# An Antibody Fv against a TraR/DksA Family Regulator from Vibrio

The target is a TraR/DksA family transcriptional regulator from Vibrio, possibly one domain of the full protein. Proteins of this family regulate transcription by acting on RNA polymerase.

Target sequence: MTDVIDQAAKLEQRQRDAAIARARQVTEQKPQMIDGDTIVCACCGEPIPLKRLEINPAATLCVACKSQLEKER

The binder is an antibody Fv, a heavy chain variable domain (HC) paired with a light chain variable domain (LC).

Starting design: VH: QVQLVQSGGGVVQPRRSLRLSCAASGFTLSSALMHWVRQAPGKGLEWVAVILRSGSNTYYADSVKGRFTVSRDNSKNTLYLQMNSLRAEDTSVYYCARRYRYSASPYTSHTALDTWGQGTLVTVSS VL: QPVLTQPPSASGSPGQRVTISCSGSSSDSDVLHVNWYQQLPGTAPKLLIYSYSYRHSGVPDRFSGSKSGTSASLAISGLQSEDEAVYYCAAVALGPPASWVFGGGTKLTVL

Computed backbone of the complex, before any changes:
């Protein structure tokens, strides 16, 4: 019972985060890449950490690829 | 040993369909982003499509969007390219390729198409 | 879509050093992870260099890559006859999809 409720809450949070990111994508210039229900880095395809999406819901790159892009610019 | 072995090419008439296969060994297809890249005779390389790890999300070059579909069968560890409504300009050698990530660090990222299939020729002519 | 520009050809004599350039259009691009591929006649491309300067496993150290501003370069020292091939630079175009952009290729002739 508790594990099922906890798993449902985590799934709902992930789904809400994806819906928020998709809505922000519509209002932003650069859309996010989606793999299943997960927002992934548009460069490497790795999941964007939930902590990063909490700070910047419109993030399109993981920290590693964003850092690399800033170094290359 | 990581390997991609391709099959399914041939000569077809315009507006017909063809399906290409790309069998993987030495790794699990669903662990990587898989790409299709083509090369017209005597020309350069052109990116065609990608399938993401879940298998439910695919992206395409504008030149093939709506006509080509990438899929895979995890039980056979095989990637497919379904090509519909073929045109003369689709004549190319088609390559499947694995996208590899070279860094496990959360602060560094390197990526490349590290493994390529041998290529499959598709000729569209009347 | 971003454009990567390479010279169509290059040449050198055995034992010498040749460089091949790859430049992006400043108007187009955020591209990332410039790679170099070698394509011998009748074969699939083979990865040489990833992320500008890192050699892929098994690639001889006479192949090297570098970045200068918005341009990338492949250098081949100690040129050998088996280096005669077409060389492509490639990069990830930033944006959905996670696509690849290829340069037009440079045909290297060993004299």
């Amino acid at each position: 019972m508790t594990d099922v409720i906890d798993q449902a809450a985590k799934l709902e949070q992930r789904q809400r985060d994806a819906a928020i990111a998709r809505a922000r994508q519509v209002t932003e210039q650069k859309p996010q890449m989606i793999d299943g229900d997960t927002i992934v880095c548009a460069c490497c395809g790795e999941p964007i950490p939930l902590k990063r999406l909490e700070i910047n819901p419109a993030a399109t790159l993981c920290v590693a690829c964003k850092s690399q892009l800033e170094k290359e610019r | 040993q990581v390997q991609l072995v391709q099959s399914g090419g041939g000569v077809v008439q315009p507006r017909r369909s063809l399906r290409l296969s790309c069998a993987a060994s030495g790794f699990t297809l669903s662990s990587a982003l898989m790409h299709w890249v083509r090369q017209a005779p005597g020309k350069g390389l052109e990116w065609v499509a990608v399938i993401l790890r879940s298998g439910s999300n695919t992206y395409y070059a504008d030149s093939v969007k709506g006509r080509f579909t990438v899929s895979r069968d995890n039980s056979k560890n095989t990637l497919y390219l379904q090509m519909n409504s073929l045109r003369a300009e689709d004549t190319s050698v088609y390559y499947c390729a694995r996208r590899y990530r070279y860094s496990a660090s959360p602060y560094t990222s390197h990526t490349a198409l590290d493994t390529w299939g041998q290529g499959t020729l598709v000729t569209v002519s009347s | 879509q971003p454009v990567l520009t390479q010279p169509p050809s290059a040449s050198g004599s055995p034992g010498q050093r040749v460089t091949i350039s790859c430049s992006g259009s400043s108007s187009d691009s955020d591209v990332l992870h410039v790679n170099w591929y070698q394509q011998l006649p009748g074969t699939a491309p083979k990865l040489l260099i990833y992320s500008y300067s890192y050699r892929h496993s098994g690639v001889p150290d006479r192949f090297s890559g570098s970045k200068s501003g918005t341009s990338a370069s492949l250098a081949i020292s100690g040129l050998q006859s088996e280096d005669e091939a077409v060389y492509y630079c490639a990069a990830v175009a930033l944006g959905p999809p996670a696509s690849w952009v290829f340069g037009g290729g440079t045909k290297l002739t060993v004299l």

Every structure and every verdict on binding given here was computed; none was measured.

Residues are numbered sequentially along each chain. Binder residues carry the prefix HC or LC; residues without one belong to the target.

The site has three parts: a stretch from K30 to G36, a loop from A42 to E46, and a helix from A64 to E72. It mixes exposed hydrophobic residues (M33, L69) with charged ones (K30, D35, E46, K71, E72). In the starting model, the heavy chain covered D35 and E46 through CDR-H2, with HC R53 forming a salt bridge to E46. The light chain lay along Q68, L69 and E72. The starting design was the first baseline.

## Trial 1: LC G95L

This mutation placed leucine in CDR-L3. Predicted binding was unchanged, and the baseline stayed. G95 had only grazed A42, and L95 only grazed K30. Nearby, LC L94 moved from L69 to A42 and L61, while LC P96 lost P31 and LC P97 gained M33. The larger side chain probably brought no net gain because it found no firm partner.

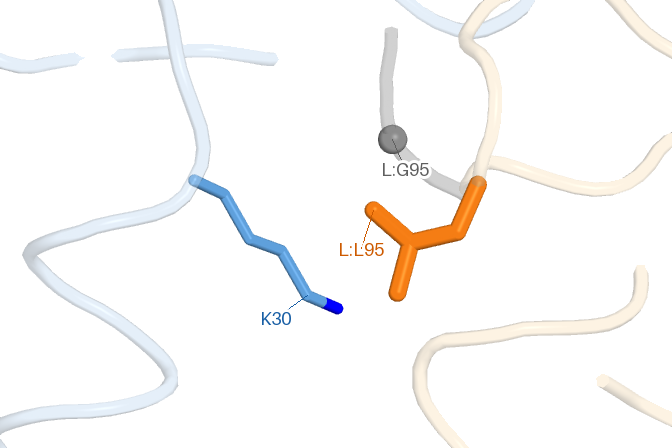
LC G95L near target K30, with the old side chain in gray, the new one in orange and target residues in blue. In every panel, a dashed line is a polar contact in that particular model; some don't hold up in repeat predictions, and the text doesn't count them.

## Trial 2: HC Y107D

This mutation replaced an aromatic residue in CDR-H3 with an acid. The predicted effect was neutral, so the baseline was kept. Y107 had rested on V63; D107 instead formed a salt bridge and a backbone H-bond with K71. The new charge pairing may have offset the lost aromatic contact.

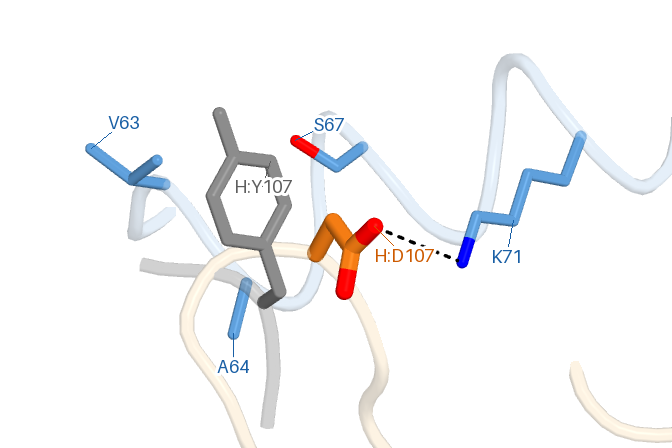
HC Y107D beside target V63, A64, S67 and K71.

## Trial 3: LC Y52L and LC P96A

One mutation fell in CDR-L2, the other in CDR-L3. The calculation neither favored nor disfavored the pair, and the baseline stood. Y52 had contacted E72 and hydrogen-bonded to it; L52 kept only the contact. P96 had touched P31, whereas A96 had no steady partner. New contacts from LC H33 to C43 and from LC P97 to M33 may have compensated, though the two mutations cannot be separated.

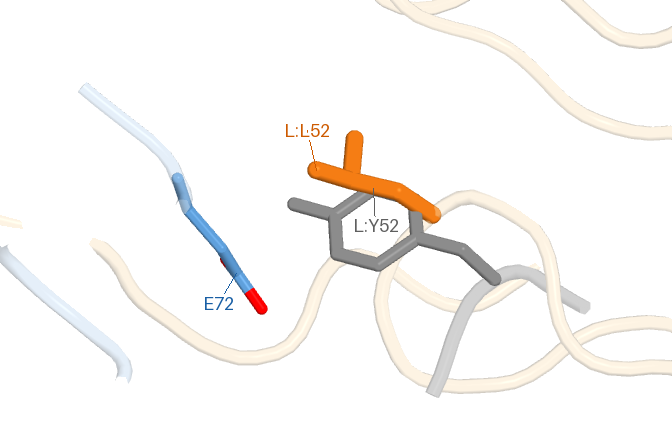
LC Y52L beside target E72.

## Trial 4: LC V92S and LC A93I

These neighboring mutations sat in CDR-L3. Predicted binding was improved, and both were carried forward into a new baseline. V92 had contacted C43, but S92 had no steady contact, and residue 93 had none before or after. Elsewhere, HC S56 gained an H-bond to the backbone of G36, LC H33 gained one to E72, and HC H110 met Q68. HC R53 lost its H-bond to the backbone of G45. The new side chains' own contacts do not explain the gain; the effect may have been indirect, and neither mutation can be credited alone.

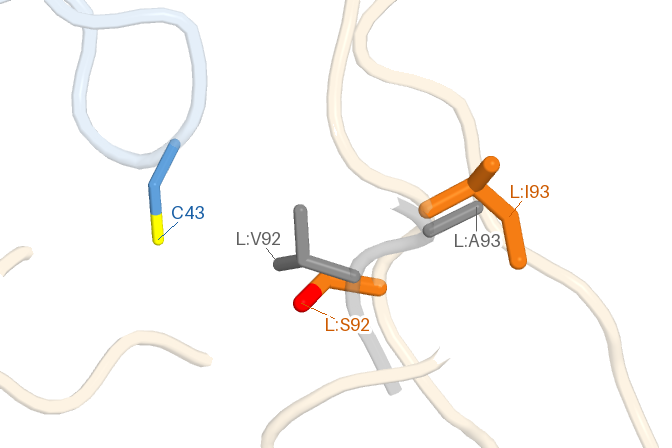
LC V92S and LC A93I near target C43.

## Trial 5: HC Y107D

The mutation from trial 2 was made again, now on the new baseline. Predicted affinity was again about the same, and Y107 was retained. Here Y107 had touched both V63 and S67; D107 exchanged them for a salt bridge and a backbone H-bond with K71. As before, gaining a charge pair probably balanced losing the aromatic ring.

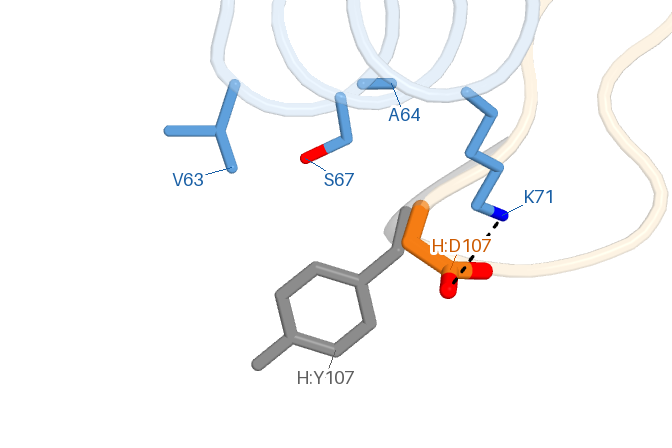
HC Y107D on the second baseline, beside target V63, A64, S67 and K71.

## Trial 6: HC S54G, HC P106L, LC G95M and LC A98P

Four mutations were spread over CDR-H2, CDR-H3 and CDR-L3. The set was strongly disfavored by the calculation and was dropped. G54 kept the backbone H-bond to D35 but lost the serine side chain's H-bond and contact there. L106, like P106, only grazed V63 and A64. M95 lost the backbone H-bond that G95 had made with A42, while P98 still touched M33. HC S56 also lost its H-bond to the backbone of G36. Fewer polar interactions may be part of the reason, but the four mutations cannot be told apart.

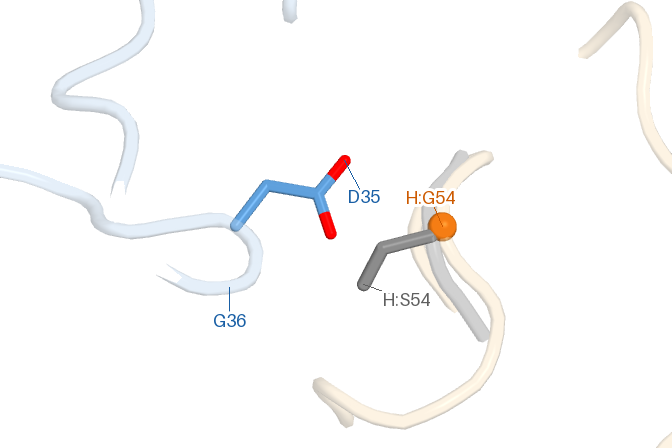
HC S54G near target D35 and G36.

## Trial 7: HC P106D, HC Y107D, HC T111N and LC H33F

Three mutations fell in CDR-H3 and one in CDR-L1. Together they were predicted to improve binding, and all four were carried forward. D106 formed a salt bridge with K71, while D107 only grazed A64 and S67. N111 gained contact with C44. F33 touched C43 and Q68, and its backbone hydrogen-bonded to E72, replacing the H-bond from the histidine side chain. An acid opposite the basic K71 plausibly helped, but no single mutation can be credited.

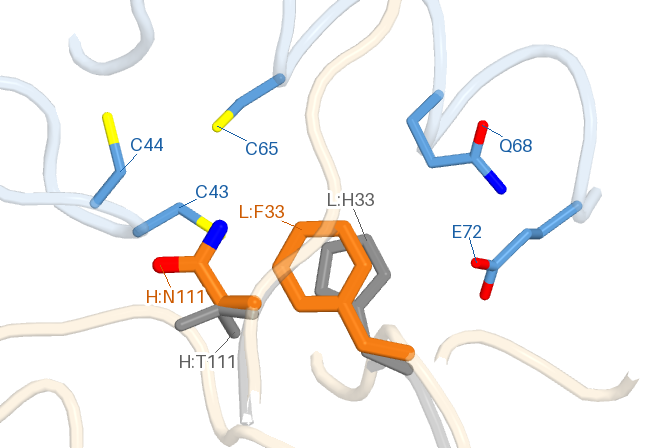
LC H33F and HC T111N among target C43, C44, C65, Q68 and E72.

## Trial 8: HC L52G, HC D106L, LC L94I and LC G95D

This set touched CDR-H2, CDR-H3 and CDR-L3. Predicted binding was greatly reduced, and the baseline remained. L52 had rested on M33 and D35; G52 only grazed D35. L106 lost the salt bridge to K71. I94 left C43 and L61 for K30 and A42, and D95 traded a backbone H-bond with A42 for contact with P31. Losing a hydrophobic side chain and a charge pair may both have counted, but their shares are unknown.

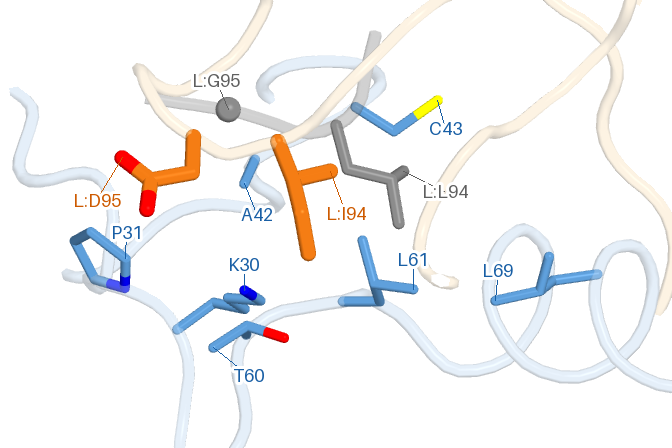
LC L94I and LC G95D near target K30, P31, A42, C43, T60, L61 and L69.

## Trial 9: LC S29L and LC G95F

Here two larger hydrophobic residues entered CDR-L1 and CDR-L3. The predicted effect was plainly negative, and neither was kept. S29 had made a backbone H-bond to R73, and G95 one with A42; L29 and F95 had no steady contacts at all. The salt bridge between HC D106 and K71 was also lost. Added hydrophobic bulk without a partner probably could not repay the lost polar interactions, though the pair was not separated.

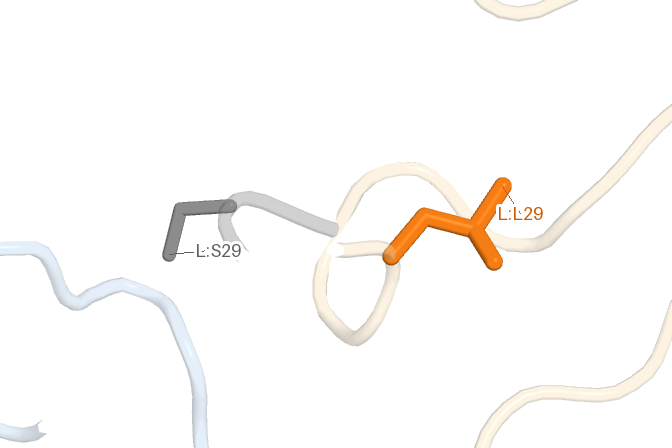
LC S29L with the old binder laid onto the new pose; no target residue is close enough to be drawn.

## Trial 10: LC L32I

This single mutation exchanged one hydrophobic residue for another of the same size in CDR-L1. Predicted affinity increased, and I32 joined the baseline. L32 had touched Q68, L69 and E72; I32 kept the first two and exchanged E72 for C43. HC Y59 lost its contact with M33. Isoleucine's different branching may have suited this surface better, but the contacts alone do little to explain the gain.

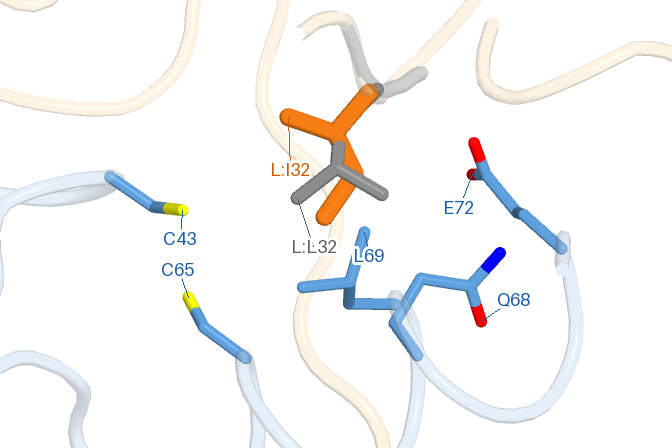
LC L32I, with the old binder laid onto the new pose, near target C43, C65, Q68, L69 and E72.

## Trial 11: HC A104P

This mutation put proline into CDR-H3. Predicted binding was essentially unchanged, so A104 stayed. Neither residue had a steady contact with the target, and the only listed loss was between LC A98 and M33. Position 104 probably mattered little because it lay away from the target.

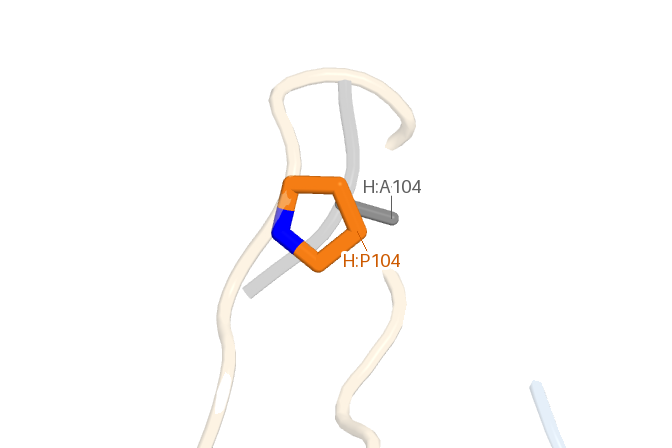
HC A104P, with no target residue close enough to be drawn.

## Trial 12: HC S54K

A long basic side chain replaced a small polar one in CDR-H2. The calculation showed no clear preference, and serine was retained. S54 had bonded to D35 through both backbone and side chain. K54 kept the backbone H-bond and the contact with D35, then added a salt bridge with D37 and an H-bond to T38. These gains may simply have balanced the lost serine H-bond.

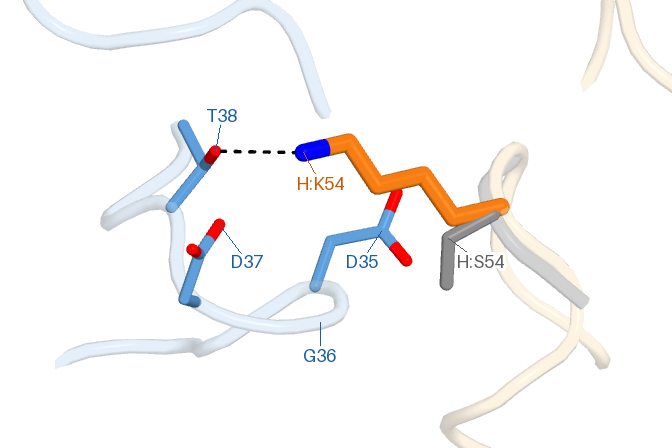
HC S54K near target D35, G36, D37 and T38.

## Trial 13: HC L33Q and HC S109P

These mutations lay in CDR-H1 and CDR-H3. They were predicted to impair binding severely, and the baseline held. L33 had rested on C44, while Q33 only grazed M33 and G45. P109 still touched A64 and C65 but lost the backbone H-bond that S109 had made with A64. The salt bridge between HC D106 and K71 also vanished. A polar side chain may suit the spot beside C44 poorly, but the effect of S109P cannot be subtracted.

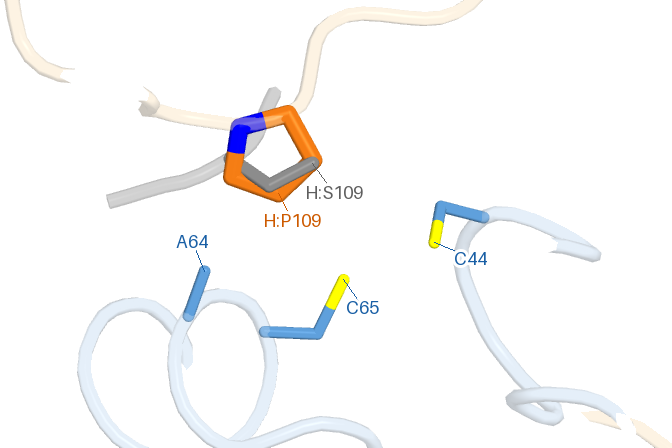
HC S109P beside target C44, A64 and C65.

## Trial 14: HC S54R

Another long basic residue was placed at position 54 of CDR-H2. Predicted affinity neither rose nor fell appreciably, and S54 remained. R54 kept the backbone H-bond to D35 but lost the serine side chain's H-bond and contact. HC G55, S56 and N57 each gained a backbone H-bond to D35, which may have made up the difference.

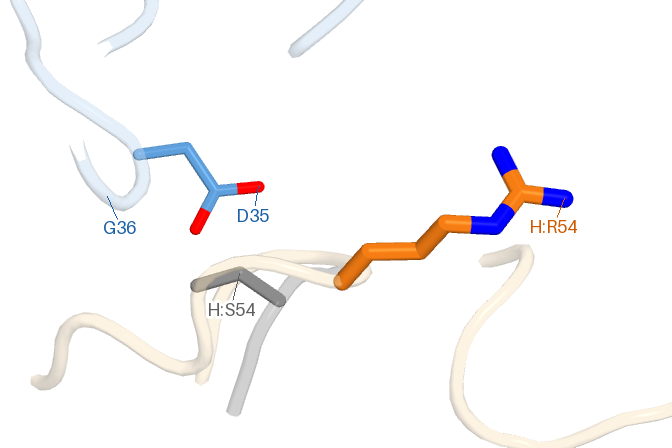
HC S54R near target D35 and G36.

## Trial 15: HC L33Q and LC D30V

The glutamine from trial 13 returned, now with a CDR-L1 mutation. The pair was heavily disfavored by the calculation and was set aside. Q33 again made only grazing contact, this time with M33, C44 and G45. D30 had formed a salt bridge with K30; V30 had no steady contact. LC I32 also lost C43 and Q68. Valine could not replace the lost charge pair, a likely contributor, but the two mutations' shares remain unresolved.

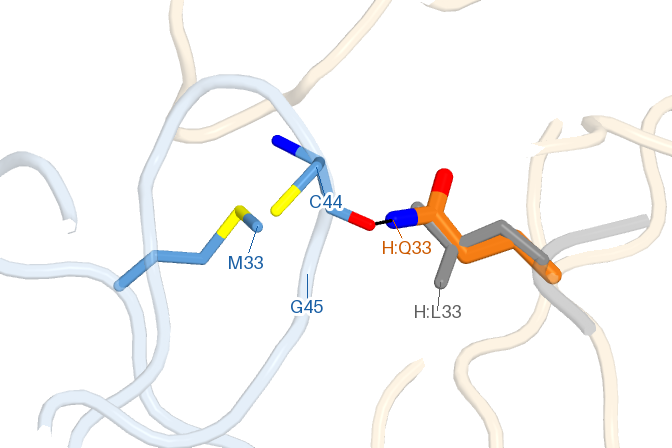
HC L33Q near target M33, C44 and G45.

## Trial 16: HC Y102F, HC D107Y, LC I32L and LC P96L

Two mutations fell in CDR-H3, one in CDR-L1 and one in CDR-L3; D107Y and I32L restored starting residues. Predicted binding was much reduced, and the baseline was unchanged. Residue 102 had no steady contact before or after. Y107 regained V63, L32 lost Q68, and L96 lost the contacts P96 had made with P31 and M33. HC D106 lost its salt bridge with K71. Fewer hydrophobic and charged contacts may have contributed, without showing which mutation mattered most.

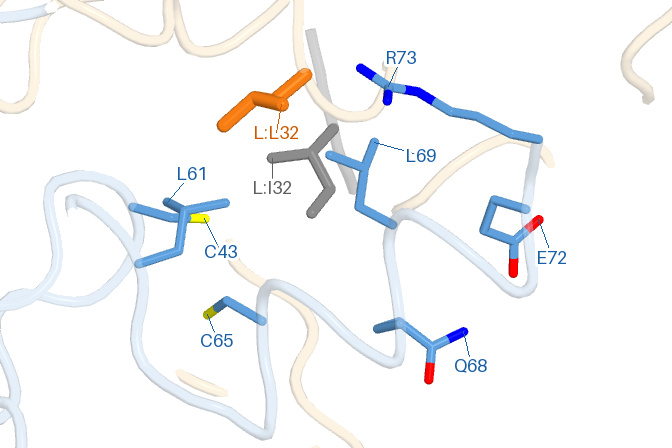
LC I32L near target C43, L61, C65, Q68, L69, E72 and R73.

## The final design

The best design overall was the baseline set in trial 10. It carried HC P106D, Y107D and T111N, with LC L32I, H33F, V92S and A93I. Its predicted binding was far better than the starting design's, and confidence in its modelled interface was moderate.

Final design: VH: QVQLVQSGGGVVQPRRSLRLSCAASGFTLSSALMHWVRQAPGKGLEWVAVILRSGSNTYYADSVKGRFTVSRDNSKNTLYLQMNSLRAEDTSVYYCARRYRYSASDDTSHNALDTWGQGTLVTVSS VL: QPVLTQPPSASGSPGQRVTISCSGSSSDSDVIFVNWYQQLPGTAPKLLIYSYSYRHSGVPDRFSGSKSGTSASLAISGLQSEDEAVYYCAASILGPPASWVFGGGTKLTVL

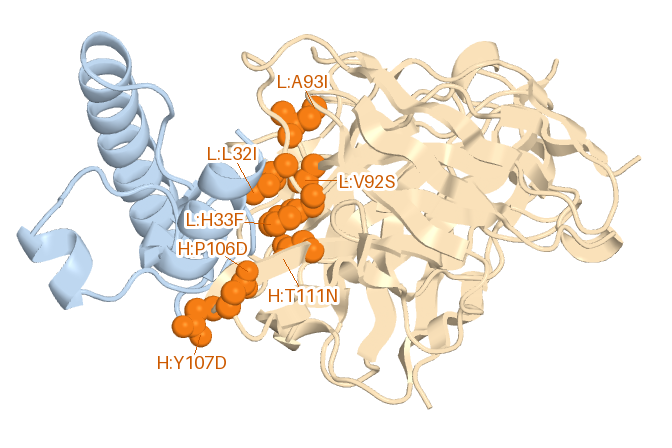
The whole final complex, with the target in pale blue, the binder in pale orange and the side chains that differ from the start as orange spheres.

## What this target wants from a binder

The predictions favor charge pairing around a hydrophobic middle. In the final model, HC R53 met E46, HC D106 met K71 and LC D30 met K30. R53 was never varied, and the support for the two acids comes only from combined mutations.

Hydrophobic side chains are favored at HC 33 and HC 52, near C44 and M33: glutamine at 33 and glycine at 52 appeared only in strongly disfavored sets. At LC 32, isoleucine over leucine is the one gain a single mutation isolated. Phenylalanine at LC 33 arrived in a favored set.

HC 54 is forgiving: serine, lysine and arginine scored alike, and all kept the backbone H-bond to D35. Glycine there was tried only in a poor combination. At HC 107, tyrosine and aspartate were equivalent when exchanged alone.

The predictions advise caution with larger residues at LC 95. Leucine brought no benefit, and methionine, aspartate and phenylalanine appeared only in disfavored sets. At LC 96, alanine was tolerated alongside another mutation, while leucine came with a poor set. The safest reading is to preserve the charge pairs and avoid bulk that finds no partner on the target.